Q: The target is a DUF6869 domain-containing protein from Actinomycetes: MDEVDDEWSEASVDQSGVCTWSRCDGPVLWGSMAEVASQYWNDSDYRRAKGVYGPAQEFVASLTRSGSPAAIDAIQALVDAAITDAELEFVGAGPLEDLVSHSGHASKFVDDVERRARQQPRFRQAVASMWLGAKVPEHVRARLAAFGAAPLGPESKPKRRK

The starting minibinder is: MKARELFEEFEEEAKHIKDPDSRGSISFIRAVLKILANKEKKKLSKKQKEALKELKKIAKEFLEKGFDPESLSPEKKKKILKKVSS

Co-folded model of the target and the binder:
């Protein structure tokens, strides 16, 4: 029953680059990650009564939660399609942080994230918007902090209850 | 109120919300508050302050009354992000 929303593995990318988000309502398909990213930024198609993300947002969230190798490609496509600084920063504070910090895939992706941040100023801008949570391994935290990623709120150690 | 303080309040209250239908709105509010918190180190523009004020209202209503899809529609999300970029 409720487990449908927790089955994030329903997102897939085939060898031709076709992206599929499968749900009980029927699949949503995109011909490429670029098409996913276009819908992510410009489409509001979601179930109003449920308050769910739109299909492109759900697809990206599924990839990040599962740690799919395609997750970083999706994030790259979002960076490429972002028009404003706020959209780039959103990629960092949203799905990129979800992949690295919240979903526990930091060690799997840190090399790729660093490579892209080193080569691409726009990707580096997204990395700089991340807040790193306590679950991120220290060696990953140090590496990403070099590109500007910051500790999550209370972990930055302000005086508490003073 | 600073965006960082609002983020910390929202995060503490929202962590107890398990409703899957609220997931997208919680994620949006969290992400944009972090962006505004980063930007306020250099002082927010007038439009960014308007976005923060609007997010504060949305976050308060959400925490008090539960998720209301009309209060954070896709159109409103786009308008908020546009103000954040200003």
């Amino acid at each position: 029953m409720d487990e449908v929303d927790d089955e994030w593995s329903e997102a897939s990318v085939d060898q031709s680059g076709v992206c599929t988000w499968s749900r009980c309502d029927g699949p949503v398909l995109w011909g490429s990650m670029a098409e996913v990213a276009s819908q992510y930024w410009n489409d509001s198609d979601y179930r109003r009564a449920k308050g769910v993300y739109g299909p492109a947002q759900e697809f990206v969230a599924s990839l990040t939660r599962s740690g799919s190798p395609a997750a970083i490609d999706a994030i790259q496509a979002l960076v490429d399609a972002a028009i404003t600084d706020a959209e780039l920063e959103f990629v960092g504070a949203g799905p990129l942080e979800d992949l690295v910090s919240h979903s526990g895939h930091a060690s799997k992706f840190v090399d790729d994230v660093e490579r892209r941040a080193r080569q691409q100023p726009r990707f580096r801008q997204a990395v700089a918007s991340m807040w790193l949570g306590a679950k991120v391994p220290e060696h990953v935290r140090a590496r990403l902090a070099a590109f500007g990623a910051a500790p999550l709120g209370p972990e930055s150690k302000p005086k508490r209850r003073k | 109120m600073k965006a960082r303080e609002l983020f910390e309040e929202f995060e503490e209250e929202a962590k107890h919300i398990k409703d899957p239908d609220s997931r997208g709105s919680i994620s949006f509010i969290r992400a944009v508050l972090k962006i505004l918190a980063n930007k306020e180190k250099k002082k927010l523009s007038k439009k960014q302050k308007e976005a923060l004020k609007e997010l504060k209202k949305i976050a308060k209503e959400f925490l008090e009354k539960g998720f209301d899809p009309e209060s954070l529609s896709p159109e409103k999300k786009k308008k908020i992000l546009k103000k954040v970029s200003s």

A: All structures and binding outcomes here are computed, not measured.

Q: Consider R4V/V84W. Does it raise, lower or preserve predicted binding?

A: It lowers it sharply. The binder's Arg4, in helix 1, rests on target Trp131, and its Val84, in helix 4, on target Ala86. The variant has no reliable placement. Valine may be too short or tryptophan too bulky.

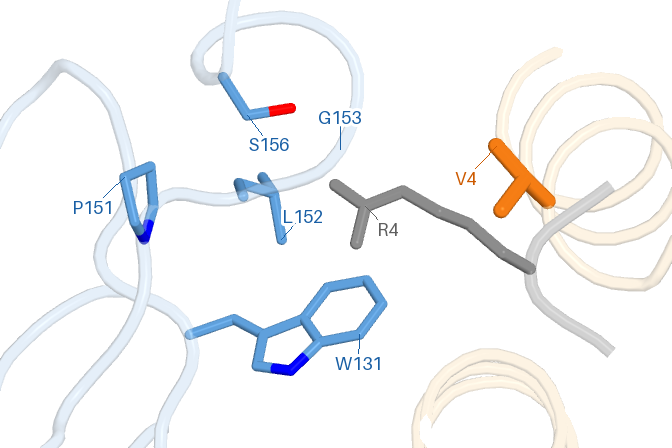
R4V overlaid on the earlier pose near Trp131 and Gly153, with the old side chain gray, the new one orange and target residues blue. Here and below, any dashes link polar atoms that lie close in one sampled model; the text follows the consensus of the predictions, so the two can differ.

Q: Is S71K/K77R/V84L expected to bind more strongly than the running best?

A: Yes, and it becomes the running best. Loop position 71 stays off the target. In helix 4, Arg77 grazes target Tyr46 and Gly51 through Tyr53, where lysine had no lasting contact, while Leu84 only brushes Ala86. The binder shifts, setting its Ser27, Phe67 and Leu81 against target Tyr53, Val52 and Phe90, respectively, and parting its Pro74 from Ser44. The new seating may explain the gain.

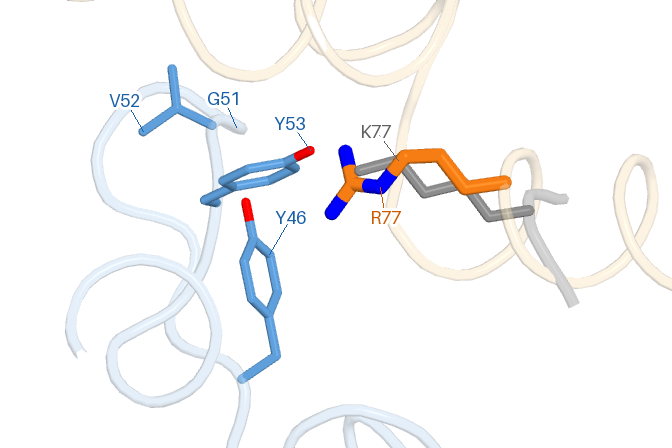
K77R beside target Tyr46, Gly51, Val52 and Tyr53.

Q: Does S25A/P74G improve predicted binding, or is it a liability?

A: It improves it, and both edits stay. Position 25 in helix 2 makes no lasting contact either way. In helix 4, Pro74 leans on target Asp43 and Tyr46, whereas glycine just skims Asp43. The contacts don't explain the gain.

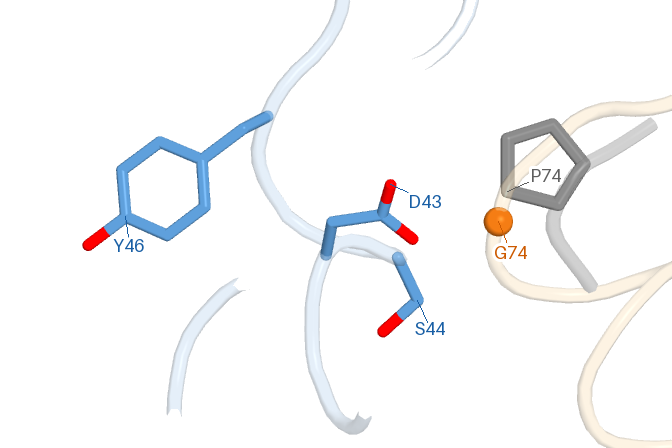
P74G near target Asp43, Ser44 and Tyr46.

Q: What does F28L/N38L/L81H do to predicted binding?

A: It lowers it greatly, leaving no dependable pose. In helix 2, Phe28 lies against target Tyr53 and Phe90, and Asn38 hydrogen-bonds to Trp131. Leu81 in helix 4 also meets Phe90. The edits remove an aromatic ring, forfeit a side-chain hydrogen bond and make a greasy contact polar; any could be responsible.

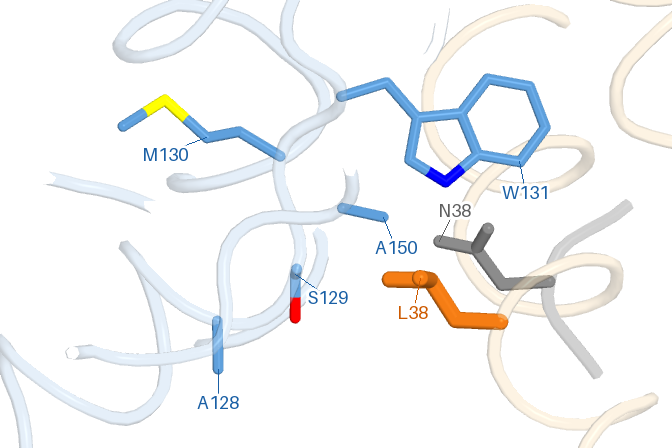
N38L near target Ser129, Met130 and Trp131.

Q: Is L55M a stronger binder than the running best?

A: No, it is predicted to be about equivalent, and is not kept. Neither hydrophobic side chain at this helix 3 position engages the target.

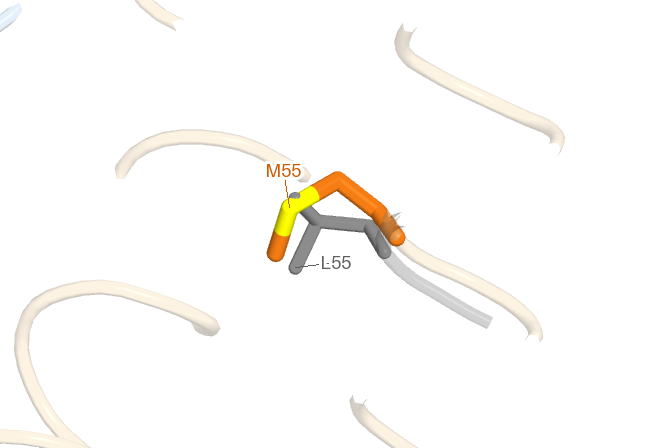
L55M, with no target residue near enough to draw.

Q: Does A31G/K34Y help, or is it a liability?

A: It is a severe predicted liability, with no convincing pose. In helix 2, Ala31 nestles against target Phe90 and Ala93. Lys34 lies along Ala93 and Trp131, hydrogen-bonds to Ala93's backbone and forms a salt bridge with Glu97. Glycine loses the methyl group and may loosen the helix, while tyrosine lacks the charge.

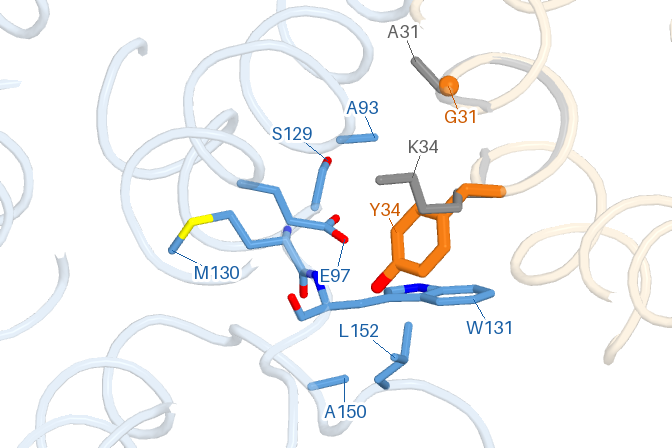
A31G/K34Y overlaid on the earlier pose near target Ala93, Glu97 and Trp131.

Q: Consider R4H/R30Y. Does predicted binding rise, fall or hold?

A: It falls steeply, and the placement becomes uncertain. Arg4 rests on target Trp131 and Pro154, and Arg30 in helix 2 pairs with target Asp98. Neither ring offers arginine's flexible reach or dependable charge, though their effects can't be separated.

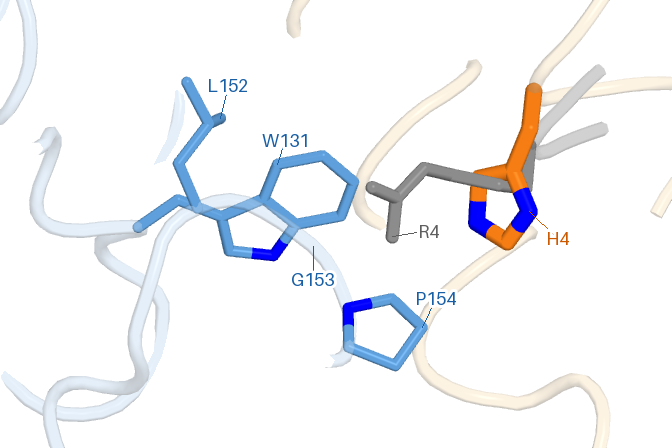
R4H overlaid on the earlier pose near target Trp131 and Pro154.

Q: Is E11N/N38D predicted to bind more strongly than the running best?

A: No, about equally, so it is set aside. Position 11 in helix 1 stays clear of the target. Asp38 keeps asparagine's packing and hydrogen bond with target Trp131, plausibly because it has a similar shape and also accepts hydrogen bonds.

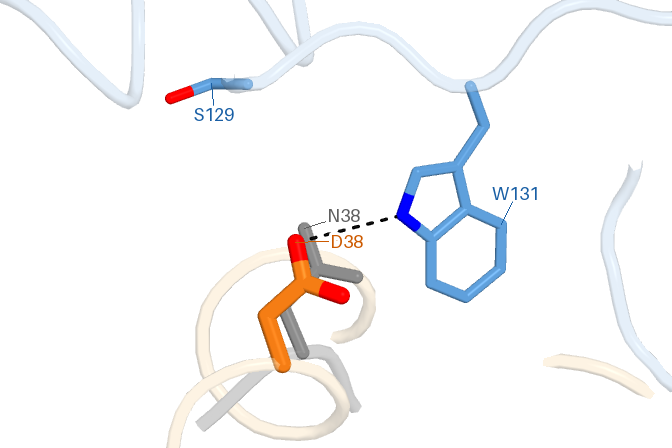
N38D beside target Ser129 and Trp131.

Q: Does R30N/L84N improve predicted binding, or hurt it?

A: It hurts it badly, and no clear pose emerges. Asparagine cannot reproduce Arg30's salt bridge with target Asp98, and at 84 it puts a polar group where leucine grazes target Ala86. Either could matter.

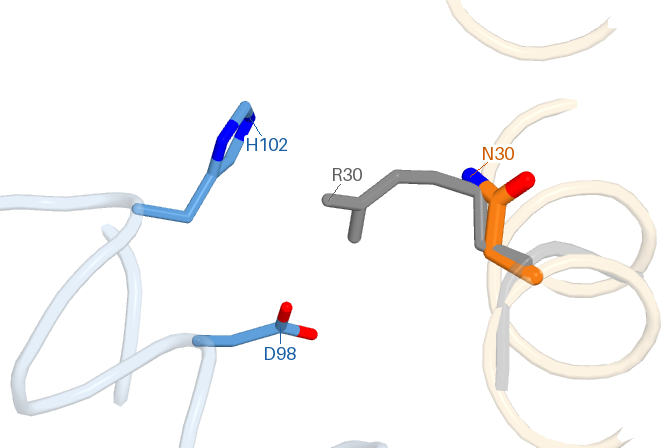
R30N overlaid on the earlier pose near target Asp98 and His102.

Q: Consider S27D. Does it raise, lower or preserve predicted binding?

A: It raises it, giving a new running best. Ser27 in helix 2 has no stable contact in the preceding design, while aspartate hydrogen-bonds to target Tyr53. That may outweigh repulsion from nearby target Asp98, although the bond does not persist in later models.

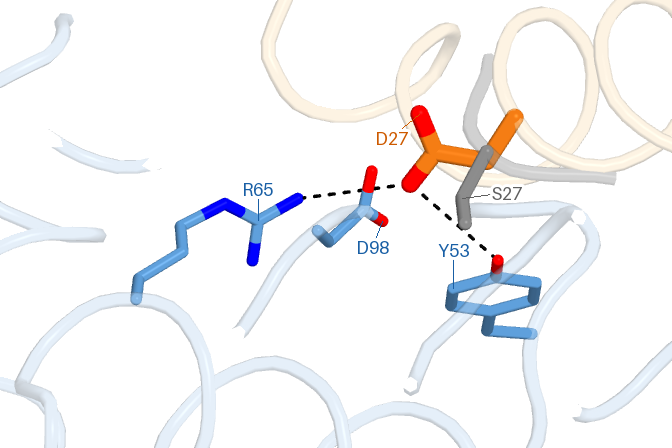
S27D among target Tyr53, Arg65 and Asp98.

Q: Is L72H a stronger binder than the running best?

A: No, it is predicted to be much weaker. In a binder loop, Leu72 lightly touches target Val52. Histidine skims Gly51 instead, and the binder's Lys78 gains contact with Asn42. Such small changes hardly explain the drop, though leucine may help anchor the loop.

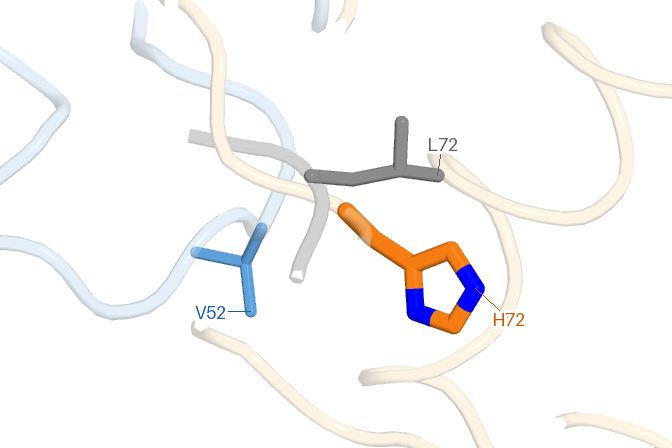
L72H beside target Val52.

Q: Is D27S/G74P/R77K an improvement or a liability?

A: It is a large predicted liability. Ser27 still hydrogen-bonds to target Tyr53, and Pro74 rests on Asp43 and Arg47, where glycine grazes Asp43 and Ser44. Lys77 keeps arginine's hydrogen bond to the Val52 backbone but trades packing there for a salt bridge with Asp43. These reasonable-looking contacts don't account for the loss.

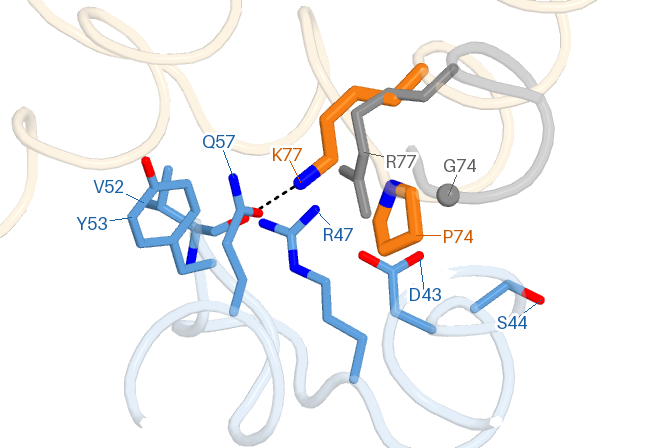
G74P/R77K near target Asp43, Arg47 and Val52.

Q: Consider F28Y/K34D. Which way does predicted binding go?

A: Far down, with no trustworthy pose. Tyrosine adds a hydroxyl where Phe28 meets target Phe90. Aspartate replaces Lys34's long, positive side chain with a short, negative one, probably repelling target Glu97 and losing contact with Ala93 and Trp131. Neither edit is isolated.

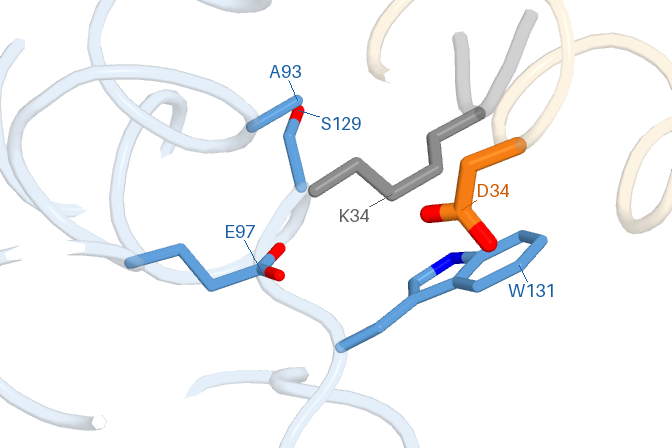
K34D overlaid on the earlier pose near target Ala93, Glu97 and Trp131.

Q: Is A51V/F67L expected to bind more strongly than the running best?

A: Yes, and it takes over. The binder's position 51, in helix 3, remains off the target. Loop residue 67 keeps target Gly51 but releases Val52. The binder's Lys78 and Ser85 gain hydrogen bonds to Asn42 and Thr84, and Leu84 settles on Ala86. Meanwhile, its Val32 leaves Phe90, and Lys34 loses its bond to Ala93's backbone. Better seating of helix 4 may be the benefit.

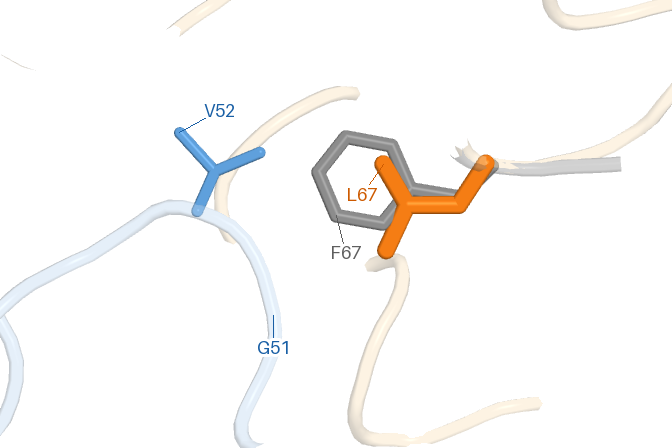
F67L beside target Gly51 and Val52.

Q: Does R30Q/K34V/S85N improve predicted binding, or is it a liability?

A: It is a major liability, leaving the pose unresolved. Arg30 has no lasting contact by now, but valine cannot supply Lys34's salt bridge to target Glu97. Asparagine may also disturb the hydrogen bonds from Ser85, in the binder's tail, to target Thr84 and the Ala86 backbone.

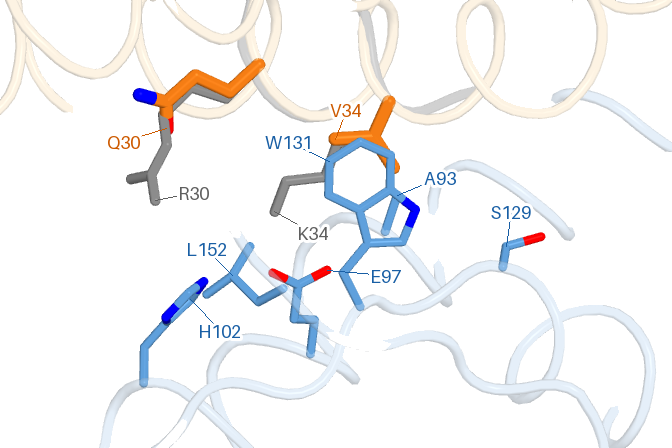
R30Q/K34V overlaid on the earlier pose near target Glu97, His102 and Trp131.

Q: Which design is best overall?

A: The one carrying S25A/S27D/A51V/F67L/S71K/P74G/K77R/V84L, with a confidently modelled interface and far better predicted binding than the start: MKARELFEEFEEEAKHIKDPDSRGAIDFIRAVLKILANKEKKKLSKKQKEVLKELKKIAKEFLEKGLDPEKLSGEKRKKILKKLSS

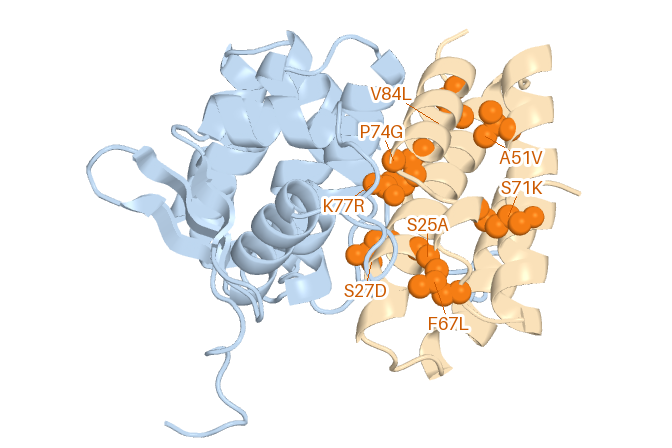
The final complex, with the target pale blue, the binder pale orange and side chains changed from the start as orange spheres.

Q: What does this target want from a binder?

A: The predictions favor nonpolar Phe28, Ala31, Ile35 and Leu81 around target Phe90, with Phe7 and Ala37 against Trp131. They favor long, positive side chains at binder positions 34 and 39 for target Glu97 and Glu89, and at 4, where arginine reaches the Gly153 backbone. Position 38 suits a small hydrogen-bond acceptor facing Trp131, and 27 prefers aspartate to serine beside Tyr53.

Around the edges, the favored design sets Leu67, Leu72 and Arg77 against target Gly51 and Val52, Lys78 against Asn42, and Leu84 and Ser85 against Ala86 and Thr84.

The models argue against histidine at binder position 72. They also discourage replacing Arg4, Phe28, Arg30 or Lys34, though those were only changed alongside other edits.